Researcher: The target is a phospholipid/glycerol acyltransferase domain-containing protein from unclassified Elusimicrobiota.

Target sequence: MLRVFRFLFLSAIKILGRIFYRFDFEWVGTPPQRPFERIRLNILLNHTSLLEPVVLSLLPFSYLWKTAGEAAFPAADITMNRSVAGTLYAALAPHPISISRRRDHTWRKFLELASGGALIFMTPEGRMKRLNGLDKHGKLMTVRRGVAEVLREIDDGDMLVMHSGGLHHVLAPGWKFPRLFKEIRFRFELLPIVGYKRFLDANRSGFEERVIADLEERRDRHCFSPATREAVELQAA

Starting minibinder: GLSEEEIEEIKAEIDEIMDELLEEIDELEDEIEKAYEEDDPDAYAESHAYMMSVLFYQFLQFLYILLS

Modeller: Every structure and every effect on binding here is computed by a predictive model, not measured.

Researcher: With the starting binder as the reference, what does A49E in helix 2 do?

Modeller: Predicted binding is stronger, so this design becomes the reference. The alanine only grazes target Ala75, Ala76 and Thr79, while glutamate rests against Thr79. Its longer reach may be what helps.

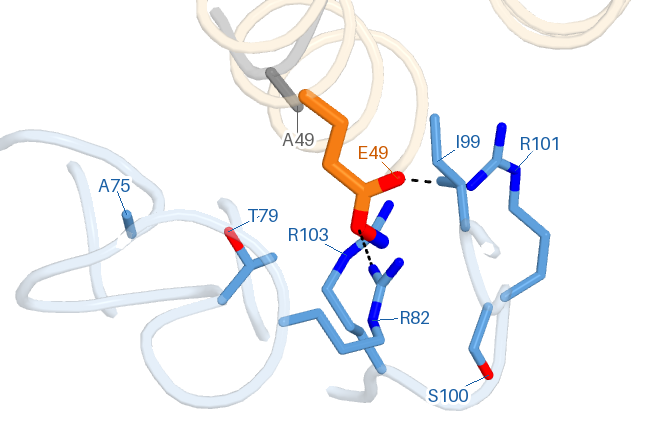
A49E, with the old side chain gray, the new one orange and target residues, including Ala75, Thr79 and Arg82, blue. The close-ups each come from a single predicted structure, whose polar contacts are dashed; the text follows the consensus of the predictions, so the two can differ.

Researcher: What about L22M in helix 1?

Modeller: It weakens predicted binding, so Leu22 stays. Leucine brushes target Leu50 and Lys176, and methionine brushes Leu50 and Trp175. Such faint contacts don't explain the loss.

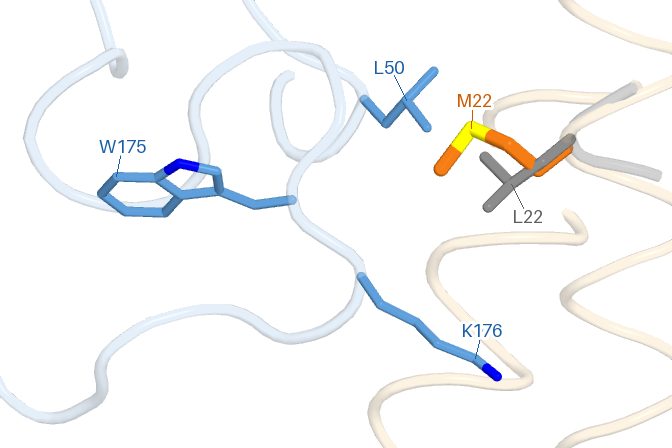
L22M beside target Leu50, Trp175 and Lys176.

Researcher: And E33L, further along that helix?

Modeller: Predicted binding is about the same, and the reference stands. Leucine lies against target Arg127 and His137 but gives up glutamate's salt bridges to Arg127, Lys139 and Arg144. Removing a negative charge near target Asp135 may offset that cost.

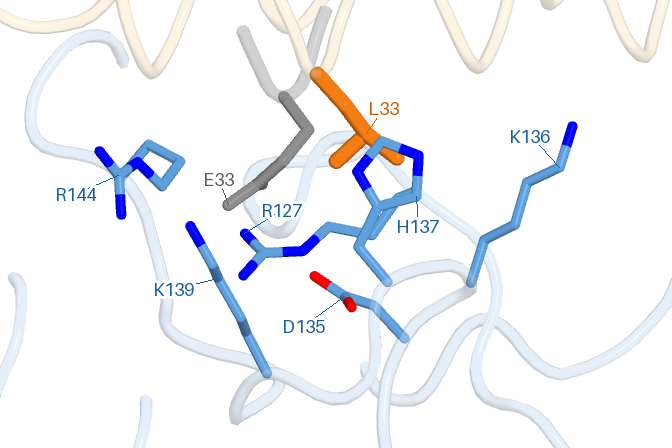
E33L among target Arg127, Asp135, His137, Lys139 and Arg144.

Researcher: How do M51S and I65A fare together in helix 2?

Modeller: Predicted binding is much weaker, and both are dropped. Binder Met51 nestles against target Phe121, Met122 and Thr123, whereas serine scarcely reaches Thr123. Binder Ile65 meets target Phe20, Pro178 and Leu180, and alanine keeps only Phe20. Lost hydrophobic packing is the likely cause, though neither edit can be singled out.

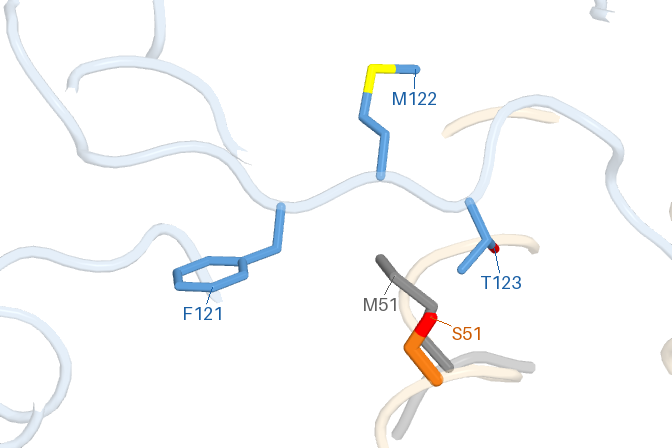
M51S next to target Phe121, Met122 and Thr123.

Researcher: What comes of I25M with L28Q, both in helix 1?

Modeller: The pair gives weaker predicted binding and is not kept. Methionine presses against target Leu50, which isoleucine only skims. Binder position 28 has no steady target contact with either side chain, so the cause is unclear.

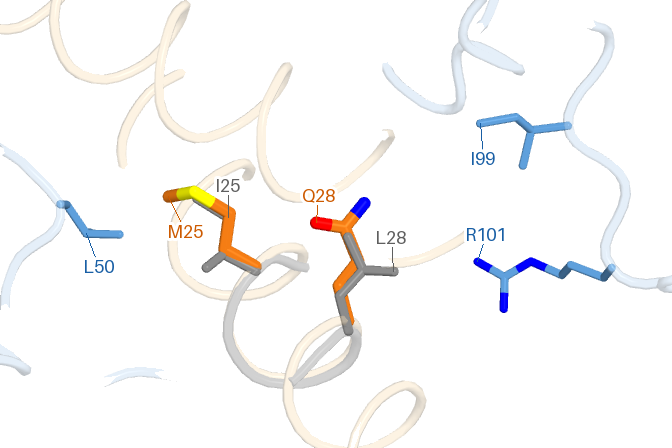
I25M and L28Q with target Leu50, Ile99 and Arg101.

Researcher: And I25M alone?

Modeller: Predicted binding is far weaker than for the reference, so Ile25 remains. Methionine again meets target Leu50, but binder Met51 loses target Thr123, and binder Phe62 loses target Gly17 and Leu51. The longer side chain may disturb how helix 2 sits. By comparison, L28Q seems to soften the damage.

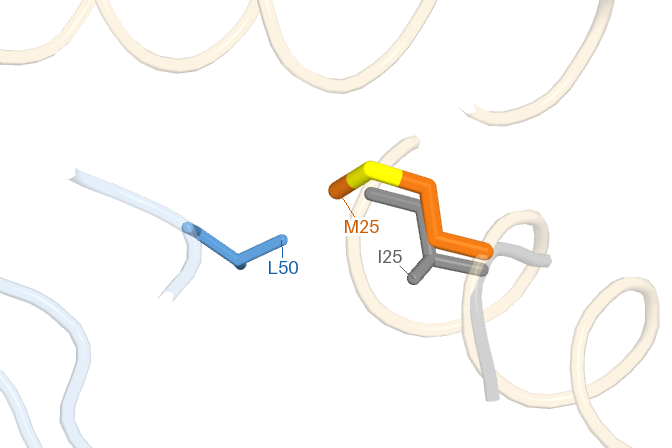
I25M beside target Leu50.

Researcher: Suppose E31A in helix 1 is paired with E49L in helix 2?

Modeller: Predicted binding hardly changes, and neither is adopted. Binder position 31 has no consistent contact before or after, while position 49 trades target Thr79 for Ala76. Leucine's ability to stand in suggests that reach matters more there than charge.

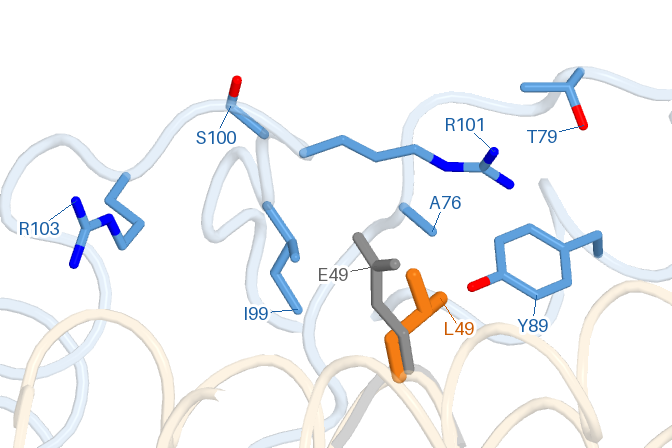
E49L near target Ala76, Thr79 and Tyr89.

Researcher: What does V54I do in helix 2?

Modeller: It leaves predicted binding essentially level, so Val54 stays. Both branched side chains sit against target Leu50 and Pro53, and the extra carbon finds no new partner.

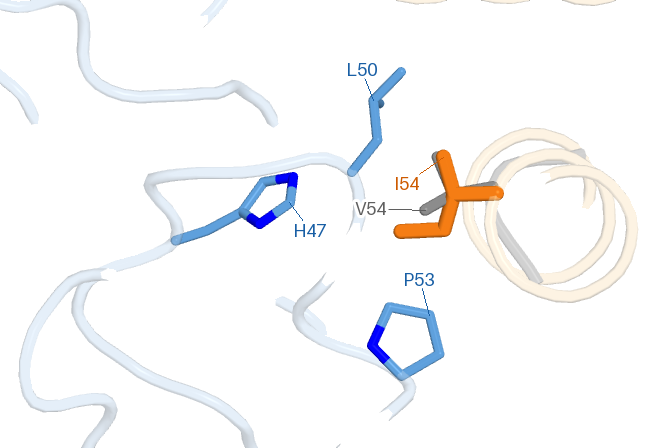
V54I with target His47, Leu50 and Pro53.

Researcher: How about E29Q and Y36W in helix 1, plus F56L in helix 2?

Modeller: This design has weaker predicted binding and is set aside. Glutamine loses binder Glu29's salt bridge to target Arg130 and its hydrogen bond to the Met128 backbone. Tryptophan adds target Glu125 and Arg127 to tyrosine's contacts, and leucine swaps a faint touch on target Phe9 for packing against Leu88. Binder Asp26, Glu33 and Glu37 also lose salt bridges, though Glu33 gains another. Disrupted charge pairing may outweigh the added packing.

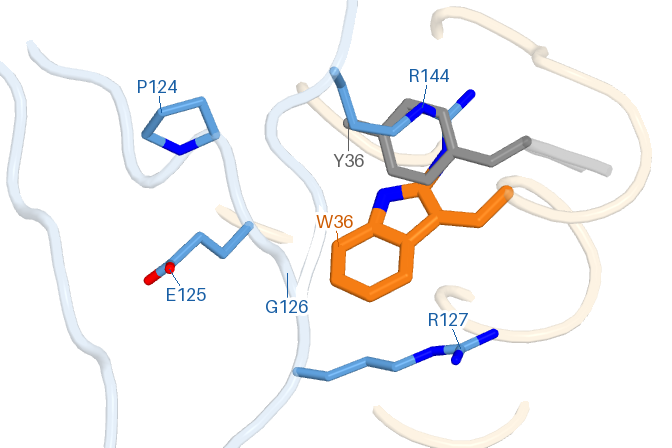
Y36W beside target Glu125, Gly126, Arg127 and Arg144.

Researcher: What happens with D15S in helix 1 and E46L in helix 2?

Modeller: They strengthen predicted binding, and both enter the reference. Aspartate's salt bridge to target Lys176 gives way to hydrogen bonds from serine's side chain and backbone. Binder Glu46 has no steady partner, and leucine just grazes target Arg101. The hydrogen bonds may help, but the edits' effects can't be separated.

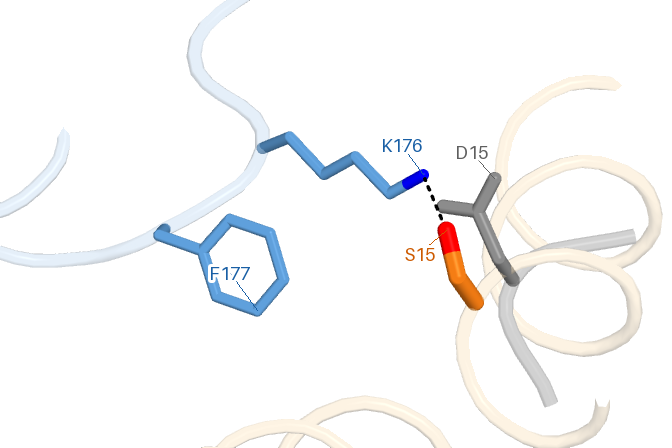
D15S next to target Lys176 and Phe177.

Researcher: And D30L and E31Q in helix 1, with Q58N in helix 2?

Modeller: Predicted binding comes out weaker, so the reference holds. D30L removes a salt bridge to target Lys136 and a hydrogen bond to His137, and E31Q removes a salt bridge to target Arg101. Q58N moves a hydrogen bond from the target's Val54 backbone to that of Leu50. Taking acids away from basic partners plausibly accounts for the decline.

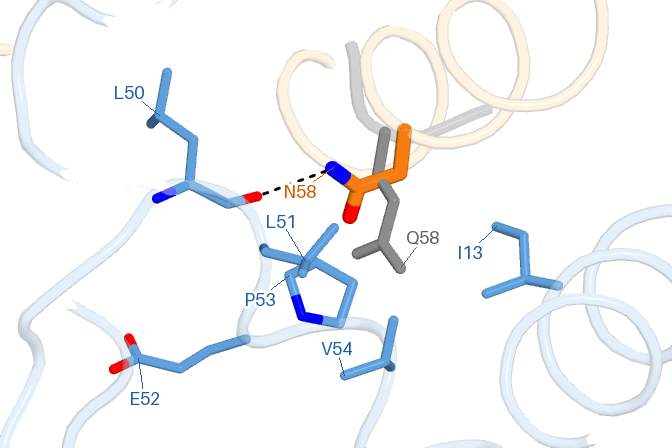
Q58N among target Leu50, Leu51, Pro53 and Val54.

Researcher: What about L55I and Q61I in helix 2?

Modeller: There is little difference in predicted binding, and the pair is not retained. Binder Ile55 keeps leucine's contacts with target Phe9 and Pro53 but loses Ile13. Binder Ile61 still meets target Pro178, without glutamine's hydrogen bond to the Lys176 backbone. New packing between helix 1 and target Val84 may compensate.

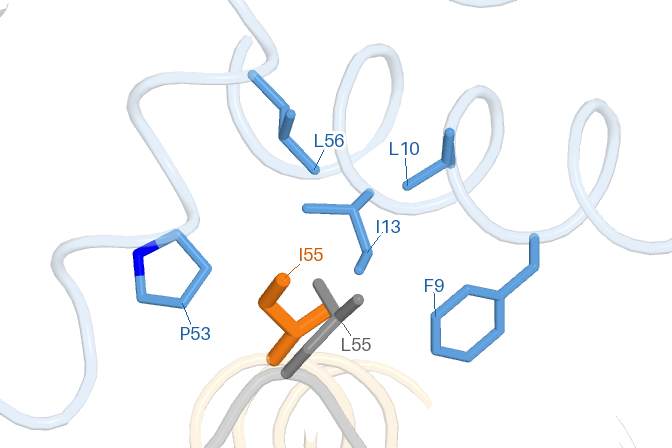
L55I near target Phe9, Ile13 and Pro53.

Researcher: How does Y36F in helix 1 fare with Q58T and Q61I in helix 2?

Modeller: Predicted binding is stronger, making this the reference. Phenylalanine keeps tyrosine's contact with target Arg144. Threonine stays against target Leu51 and Pro53, hydrogen bonding to the backbone of Leu50 instead of Val54. Isoleucine again keeps target Pro178 and loses the Lys176 bond. Less polar side chains may suit these sites, but no edit earns the credit alone. Asparagine at 58 also bonds to Leu50, so that bond is no guarantee of a gain.

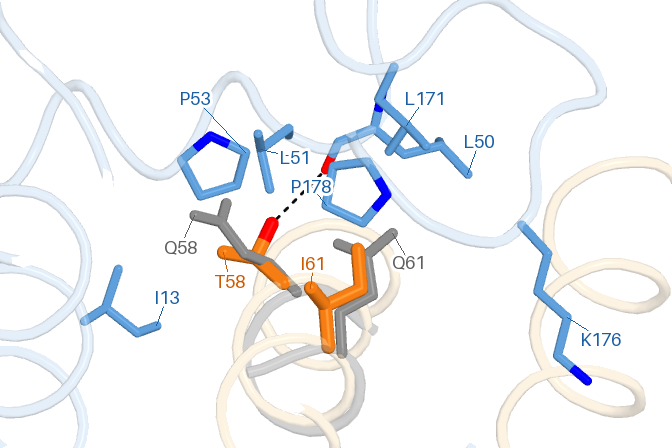
Q58T and Q61I with target Leu50, Leu51, Pro53, Lys176 and Pro178.

Researcher: What do E27D in helix 1 and D39F in the loop do?

Modeller: Together they weaken predicted binding, and neither stays. The shorter aspartate loses glutamate's light touch on target Arg82, and binder Leu28 and Glu49 lose that arginine too. Phenylalanine forfeits binder Asp39's salt bridge to target Arg145 and finds no steady partner. Lost charge pairing is again a likely reason.

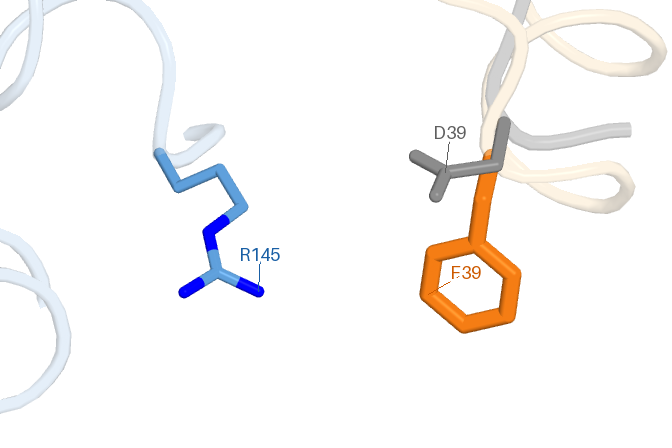
D39F beside target Arg145.

Researcher: And I32L and F36W in helix 1, with H48Y in helix 2?

Modeller: Predicted binding is roughly unchanged, so the reference stays. Leucine meets target Gly126 more fully, and tryptophan extends from target Arg144 to Arg145 and Gly146. Tyrosine reproduces histidine's contacts with target Pro74, Phe110 and the Phe121 backbone. Perhaps offsetting the gains, binder Glu33 and Tyr44 lose polar bonds to target Arg144 and Gly146, respectively.

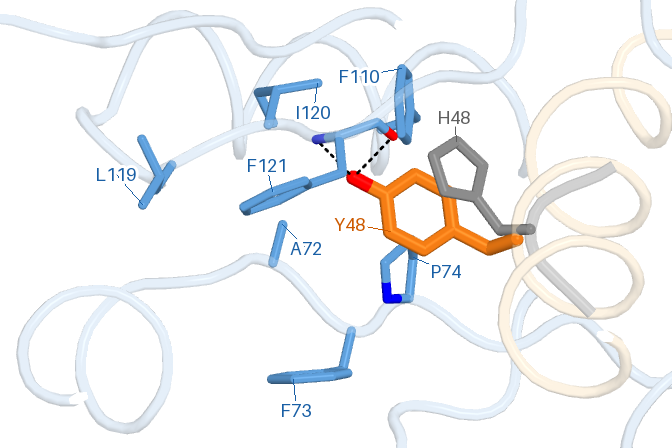
H48Y among target Pro74, Phe110 and Phe121.

Researcher: Which design is best overall?

Modeller: The one carrying D15S, Y36F, E46L, A49E, Q58T and Q61I. Its predicted binding is far stronger than the starting binder's, and its interface is confidently modelled.

Final sequence: GLSEEEIEEIKAEISEIMDELLEEIDELEDEIEKAFEEDDPDAYALSHEYMMSVLFYTFLIFLYILLS

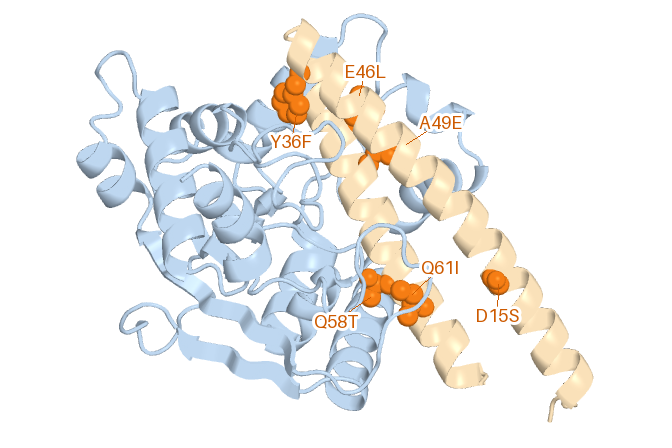
The final complex, with the target pale blue, the binder pale orange and side chains that differ from the start as orange spheres.

Researcher: What does this target want from a binder?

Modeller: The predictions favor a hydrophobic face on helix 2, with Met51 against target Phe121 to Thr123, Leu55 against target Phe9 and Ile13, and Phe62 and Ile65 around target Phe20. They also favor acids at binder positions 29, 30 and 39, facing target Arg130, Lys136 and Arg145, though that evidence comes from combined edits.

Binder position 49 seems to want more reach than alanine offers. Ser15 with Leu46 is favored as a set, as is Phe36 with Thr58 and Ile61. The predictions argue against shrinking positions 51 and 65 together, stripping those acids, or placing methionine at 22 or 25, even where it adds a contact.